Engineer: How does a small helical protein cover a long strip of greasy side chains interrupted by histidines, lysines and arginine? That is the problem posed by this site on a nuclear transport factor 2 family protein from Gammaproteobacteria.

The target sequence: MDTHPLDARIDVRAKPVFDIAQFKRLYQTFDNHTLSKLPELYSPSIVFKDPIHELKGLERLTNYYANFCKPDTYCHFEFIDEIVSSNQAFFHWKMHYSHPKINGGKRLTLNGGTLIKFESHIIYHQDFYDMGAMIYQHLPVLGWVVKKINKHMKEQ

The starting minibinder, 88 residues long: MSRAERDREFLRELLREVAERLEEMRKALAGIVDYLVEVFPPPDATPEEVEELRRVSEEGFRRLYEAEVKRVYAAVGLAAAIMAARNQ

Structure prediction before any mutation:
Amino acid sequence: MDTHPLDARIDVRAKPVFDIAQFKRLYQTFDNHTLSKLPELYSPSIVFKDPIHELKGLERLTNYYANFCKPDTYCHFEFIDEIVSSNQAFFHWKMHYSHPKINGGKRLTLNGGTLIKFESHIIYHQDFYDMGAMIYQHLPVLGWVVKKINKHMKEQ
Amino acid sequence: MSRAERDREFLRELLREVAERLEEMRKALAGIVDYLVEVFPPPDATPEEVEELRRVSEEGFRRLYEAEVKRVYAAVGLAAAIMAARNQ
């Protein structure tokens, strides 16, 4: 019997009111189980934004996320860094994704960030990512041409 | 083979490769439109609004492709002129 009084004060209430780890786990494998678990994390009155959309309500967010759960697609979030406070968090992430209609179905990576605001549940969620980067990662023909011309001119 | 002959051969091969890469770019842009409309449809949009966004997106990407084509061939043309001048 060597319980130190300070050891007896280790209390599960010391963890954050909102479970950051559960949030991250939900997005690391994005599939139909993700949809069923949204109520555990999100308020019914959630306000969701990304560069294109603004949605209010958990039902509308769920319907939107269903577009990402198709059998021939892949989506996985790799969390790089985070800043967490008592009522909000920001995450830097890489999204690894594939779809049969882009890049020959091969995997692509999109860098972005997410701001969430919460009490016991998330009440606000905003994604930040560059849609132009998604497009432009396939485009640099001019840069390649210039490099090739410069190399030829230098070698002559 | 003279420098002028080497320059002409380089330009001929470059133009072949440029055409190939530009076609690859065109195909990639078309796929991106299909992906965005399928995966990120506007919320509450009617089928007509979705189709209008598709048309606008296709036109924007077509213009992007055309601008890159123009810039690429302008760069090649300038390079050709510089090569011709140095071979005088």

Analyst: It has to match nonpolar surface without stranding polar groups away from water. Every structure and binding effect we discuss is inferred by computation, not observed.

Engineer: Val72, in the binder's second helix, touches target Val141 and Leu142. Does isoleucine in place of Val72 weaken binding?

Analyst: No, predicted binding is about unchanged, so the parent sequence, our best design so far, stays. Isoleucine meets the same pair, while binder Leu22 loses touch with Val141. The extra carbon seems to buy nothing.

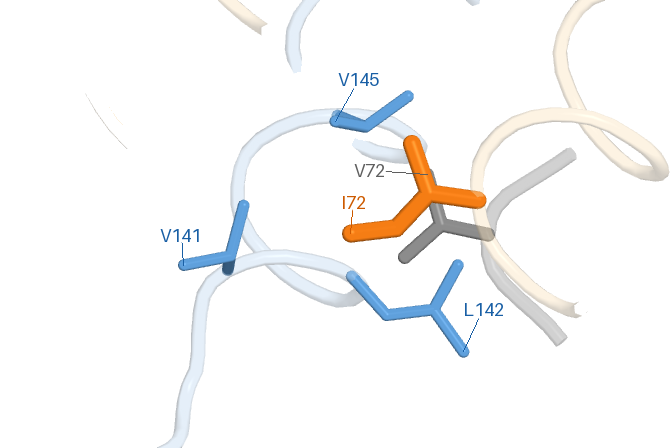
Isoleucine (orange) in place of Val72 (gray), with target Val141, Leu142 and Val145 in blue. In every panel, a dashed line is a polar contact in that particular model; only those that persist from model to model count as bonds in the text.

Engineer: Take isoleucine in place of Leu29 and leucine in place of Glu38, both in the first helix. Leu29 grazes target Ile135 and Leu139, and Glu38 hydrogen-bonds to target His99. Which binds more tightly, variant or parent?

Analyst: The parent sequence is predicted to. The variant cannot be placed reliably on the target. Leucine cannot make that hydrogen bond, but either edit could be responsible.

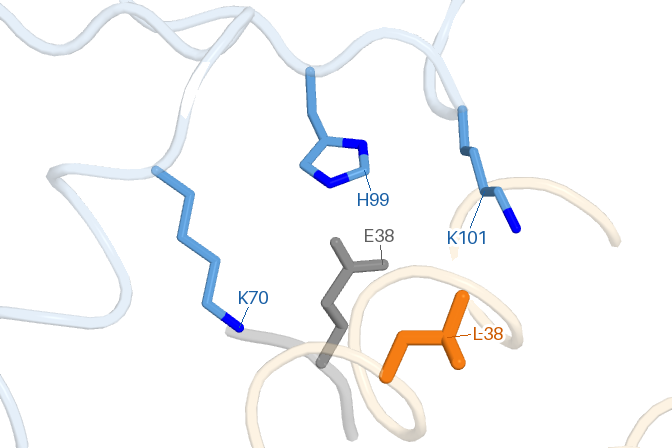
Leucine in place of Glu38, with target Lys70, His99 and Lys101.

Engineer: Glu68, in the second helix, hydrogen-bonds to the backbone of target Val141 and Leu142. What is histidine in place of Glu68 likely to do to binding?

Analyst: Diminish it, by the prediction. No trustworthy arrangement emerges, so contacts cannot say why. Perhaps the ring fits poorly against that backbone.

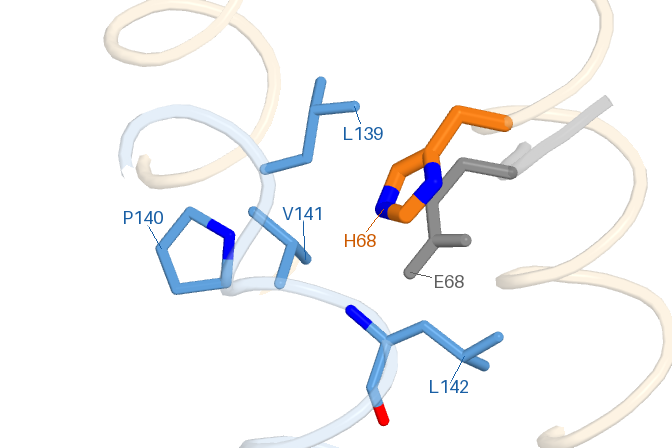
Histidine in place of Glu68, with target Leu139, Pro140, Val141 and Leu142.

Engineer: Met83, late in the second helix, rests against target His152 and Met153. Is glutamate in place of Met83 bad news for binding?

Analyst: No, the predicted news is neutral. Glutamate hydrogen-bonds to His152 and still touches Met153, while contacts elsewhere come and go. This spot apparently accepts a polar side chain too.

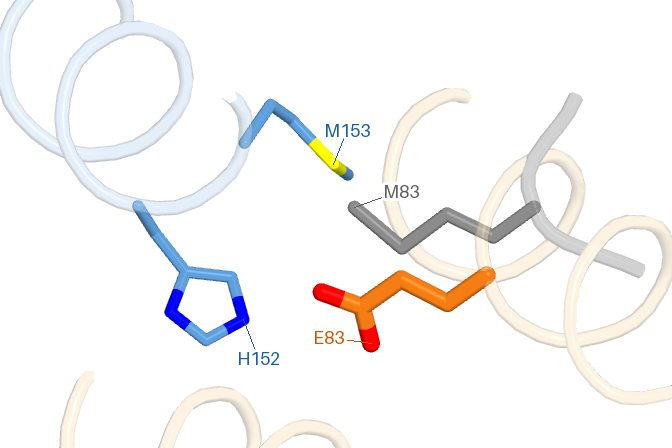
Glutamate in place of Met83, with target His152 and Met153.

Engineer: Phe10, in the first helix, lies against target Lys148, Ile149 and His152. Pro43, in the binder's loop, meets target His53 and Leu55. Does histidine in place of both Phe10 and Pro43 make a weaker binder?

Analyst: Yes, weaker as modelled, with no dependable placement. Losing nonpolar contact may be the cost, though the two edits cannot be separated.

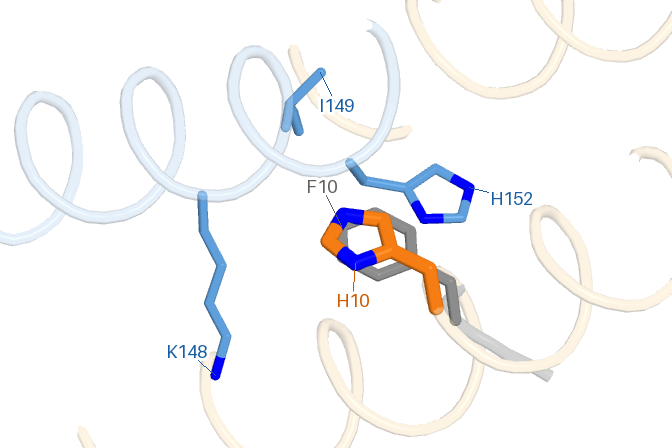
Histidine in place of Phe10, overlaid on the parent's pose, with target Lys148, Ile149 and His152.

Engineer: Isoleucine in place of Glu68 gives up those hydrogen bonds to the target backbone. Does that variant or the parent hold more tightly?

Analyst: Neither; they are computed to be about equivalent. Isoleucine reaches target Leu139, and binder Arg71 leaves target Leu142. The hydrogen bonds look replaceable, perhaps by a nonpolar contact that histidine supplies less well.

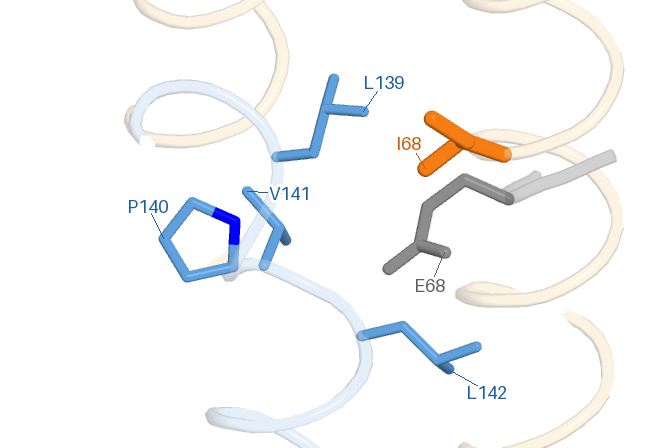
Isoleucine in place of Glu68, with target Leu139, Pro140, Val141 and Leu142.

Engineer: What should lysine in place of Glu38, together with proline in place of Arg71, do? Glu38 bonds to target His99, and Arg71, in the second helix, touches target Leu142.

Analyst: They are expected to diminish binding, and the variant's position is uncertain. Proline may disrupt the helix, or lysine may be repelled by nearby target lysines; neither effect is isolated.

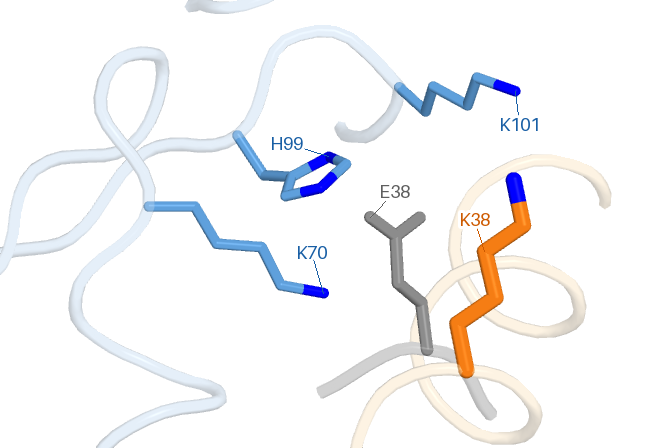
Lysine in place of Glu38, with target Lys70, His99 and Lys101.

Engineer: Pro42, in the binder's loop, only brushes target His53. Does binding suffer with glutamate in place of Pro42?

Analyst: No, predicted binding rises, and this becomes the parent sequence. Glutamate lies against target His53 and Leu55 and forms a salt bridge with Arg60. That charge pairing plausibly helps, though other contacts shift too: binder Val39 gains a backbone hydrogen bond to target Asn67, while binder Pro41 loses one to His53.

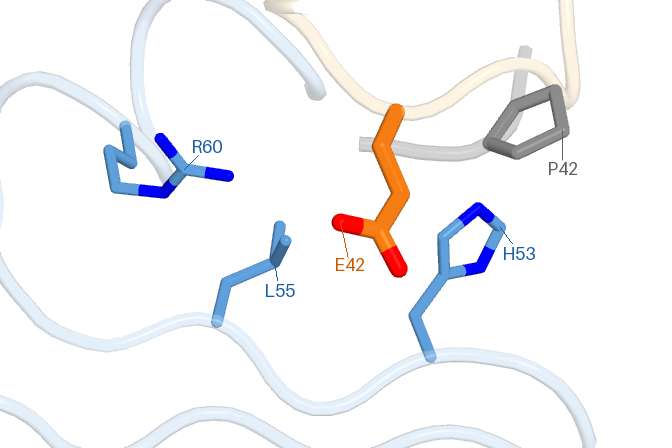
Glutamate in place of Pro42, with target His53, Leu55 and Arg60.

Engineer: Asp34, in the first helix, forms a salt bridge with target Lys101, and Ala79, in the second, touches target Ile149. Do methionine in place of Asp34 and aspartate in place of Ala79 weaken binding?

Analyst: Yes, it is predicted to be far weaker, with no reliable bound structure. I suspect the cost of pressing a charge against Ile149, but the salt bridge goes at the same time.

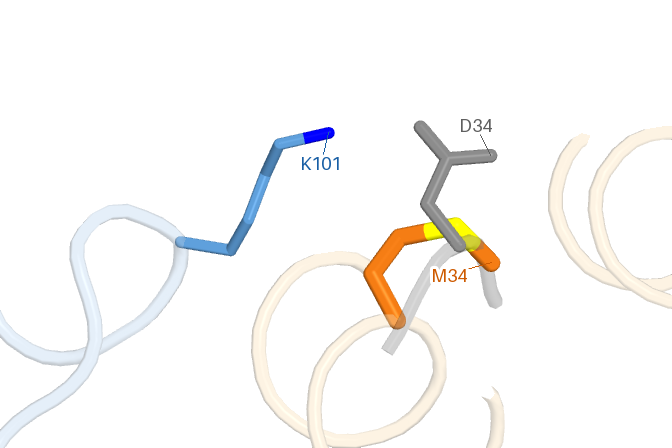
Methionine in place of Asp34, with target Lys101.

Engineer: Tyr35, in the first helix, contacts target His99 and Ile102. Compare phenylalanine in place of Tyr35 with the parent: which binds more tightly?

Analyst: Neither, in the prediction, so the parent stays. The ring keeps both partners and adds target Lys101 and Ile135, but losses elsewhere, including binder Val39's hydrogen bond, may offset that.

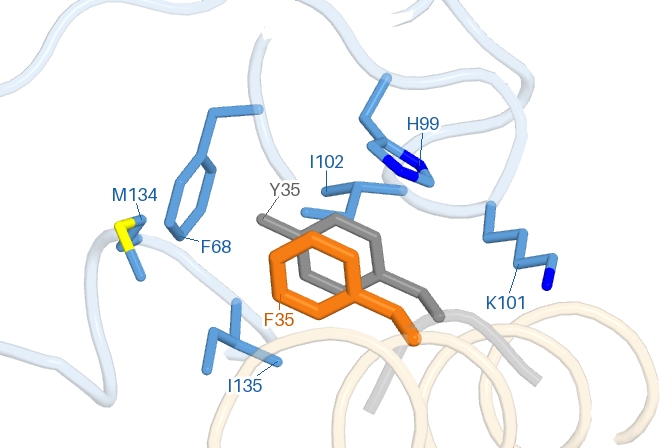
Phenylalanine in place of Tyr35, with target His99, Lys101, Ile102 and Ile135.

Engineer: Glu17, in the first helix, touches target Trp144 and pairs with Lys148. What is the likely effect of aspartate in place of Glu17?

Analyst: Next to nothing, as computed. The shorter acid keeps Trp144 but loses the salt bridge, suggesting that this bridge contributes little.

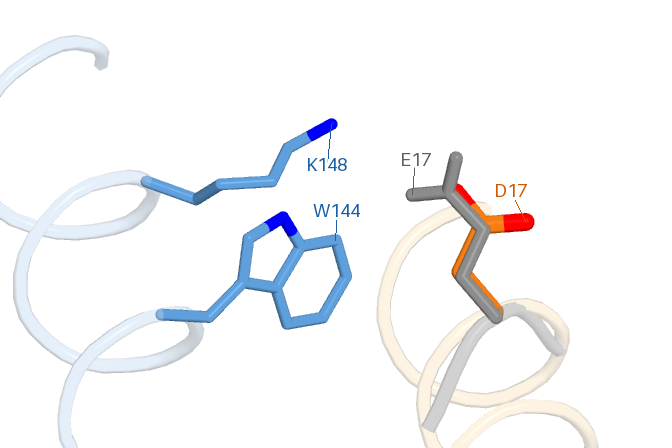
Aspartate in place of Glu17, with target Trp144 and Lys148.

Engineer: Phe61, in the second helix, leans on target Tyr136. Is leucine in place of Phe61 bad news?

Analyst: No, good news: modelled binding rises, and the edit is carried forward. Leucine only skims Tyr136, and binder Val39 loses some contact with target Asn67, so the contacts do not explain the gain.

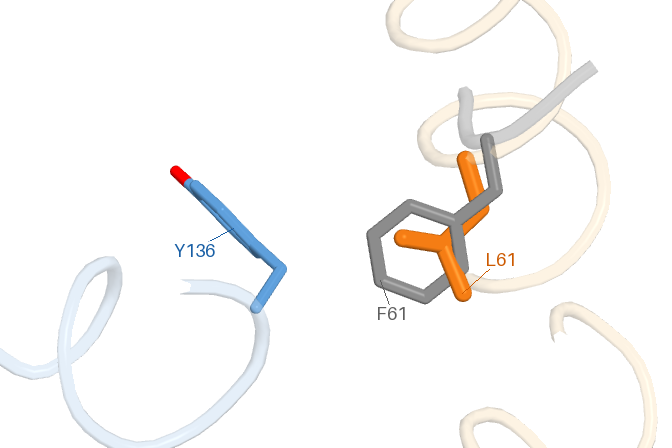
Leucine in place of Phe61, with target Tyr136.

Engineer: Asp34 still pairs with target Lys101. Does glutamate in place of Asp34 loosen binding?

Analyst: No, it is predicted to stay about level, although glutamate makes no lasting target contact. This salt bridge also seems dispensable.

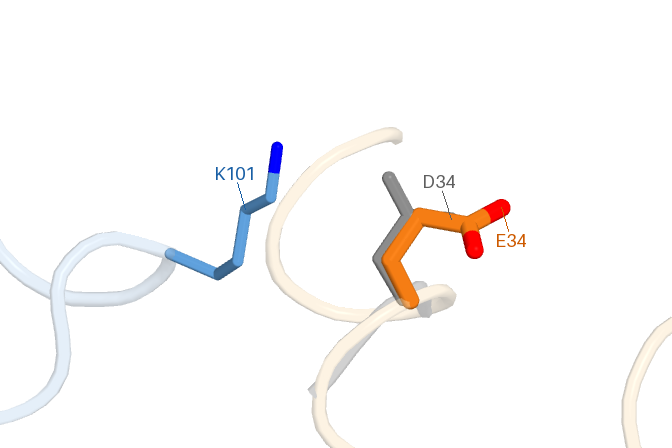
Glutamate in place of Asp34, with target Lys101.

Engineer: Ala28, in the first helix, hardly reaches target Leu139. Which binds better, the parent or the variant with glutamate in place of Ala28?

Analyst: The variant is predicted to, and it becomes the parent sequence. Glutamate contacts target Ile102, His138 and Leu139, and hydrogen-bonds to His138 and the backbone of Asn103. Its length and polar tip probably let it link two target loops that alanine cannot span.

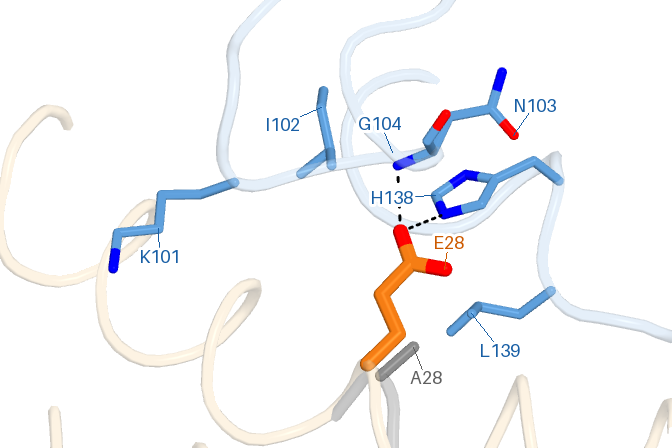
Glutamate in place of Ala28, with target Ile102, Asn103, His138 and Leu139.

Engineer: In this parent, Tyr35 still meets target His99 and Ile102. What is phenylalanine in place of Tyr35 likely to do now?

Analyst: Little change is expected, and the edit is not kept. The ring holds the same partners, while binder Arg86 gains a hydrogen bond to target Met153's backbone. The hydroxyl appears unnecessary.

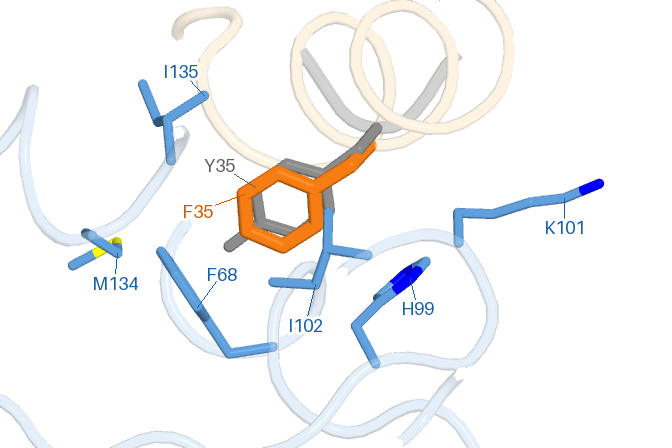
Phenylalanine in place of Tyr35, with target His99, Ile102 and Met134.

Engineer: Now combine phenylalanine in place of Tyr35 with valine in place of Leu36, its neighbour, which touches target Ile135. Does the pair hurt binding?

Analyst: No, predicted binding improves, and both edits join the parent sequence. Valine keeps Ile135, phenylalanine adds target Met134, and binder Glu42 picks up target Leu55. Since phenylalanine alone is neutral, valine seems to matter, alone or in combination, perhaps by giving the ring room.

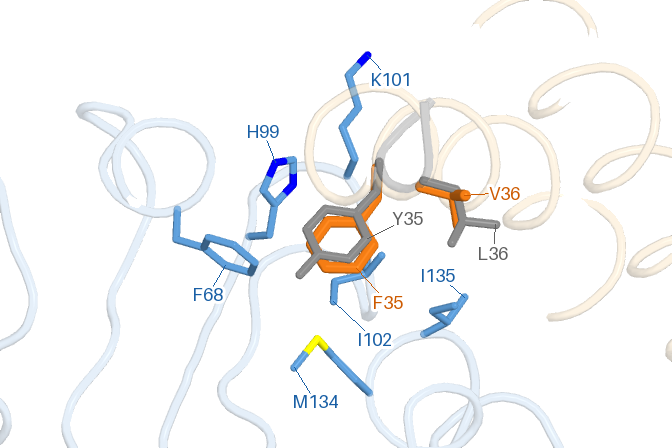
Phenylalanine in place of Tyr35 and valine in place of Leu36, with target His99, Ile102, Met134 and Ile135.

Engineer: Phe40, ending the first helix, nestles among target Ile52, Met131, Met134 and Ile135, and its backbone hydrogen-bonds to His53. Does alanine in place of Phe40 make a weaker binder?

Analyst: Yes, weaker by the prediction. Only that backbone bond survives at this position, and binder Val39, Glu42 and Leu64 lose contacts too. A methyl group presumably leaves the greasy hollow unfilled.

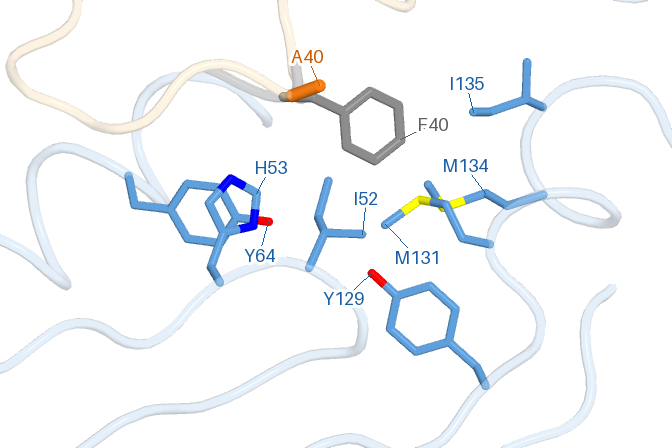
Alanine in place of Phe40, with target Ile52, His53, Met131, Met134 and Ile135.

Engineer: Ser57, in the second helix, has no consistent target partner. Which binds more tightly, the variant with glutamine in place of Ser57 or the parent?

Analyst: The parent, as modelled. Glutamine hydrogen-bonds to target Tyr136, but binder Glu28, Val39 and Glu42 lose interactions with target Leu139, Asn67 and Leu55, respectively. The longer side chain may nudge the binder away from a better fit.

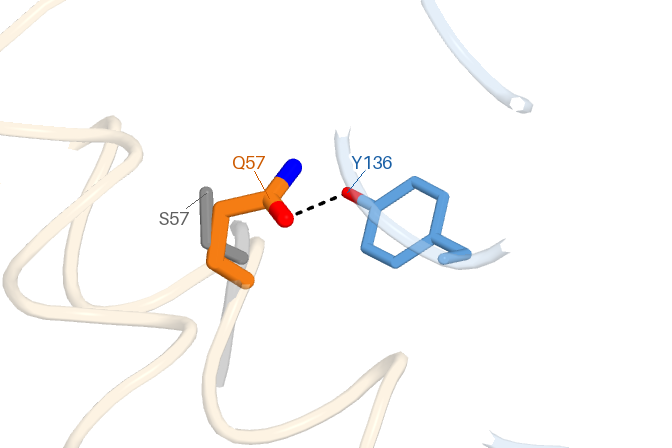
Glutamine in place of Ser57, with target Tyr136.

Engineer: Which design comes out best overall?

Analyst: The one carrying Glu28, Phe35, Val36, Glu42 and Leu61. It is predicted to bind far better than the start, and its interface is modelled with confidence.

Its sequence: MSRAERDREFLRELLREVAERLEEMRKELAGIVDFVVEVFPEPDATPEEVEELRRVSEEGLRRLYEAEVKRVYAAVGLAAAIMAARNQ

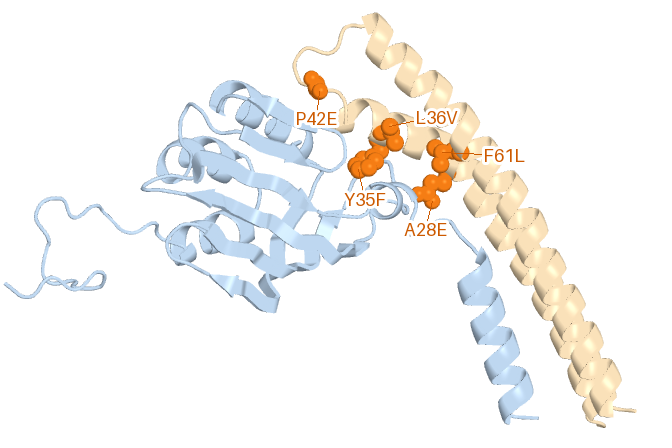
The whole final complex, with the target pale blue, the binder pale orange and the side chains that differ from the start as orange spheres.

Engineer: So what does this target want from a binder?

Analyst: The predictions favor a nonpolar centre: a large ring at binder position 40 against target Ile52, Met131, Met134 and Ile135, with the binder's Phe35 and compact Val36 nearby. They favor glutamates on either side, at 28 to reach target His138 and the Asn103 backbone, and at 42 to pair with target Arg60. Leucine is preferred to phenylalanine at 61, for unclear reasons. Binder Phe10, Leu14, Val72 and Ala79 cover the target's last helix with nonpolar side chains, while the salt bridges from 17 and 34 look optional.

They disfavor alanine at 40, histidine at 68 and glutamine at 57. More tentatively, because these edits come paired with others, they argue against replacing Phe10 or Glu38, putting proline in the second helix, or setting a charge against target Ile149.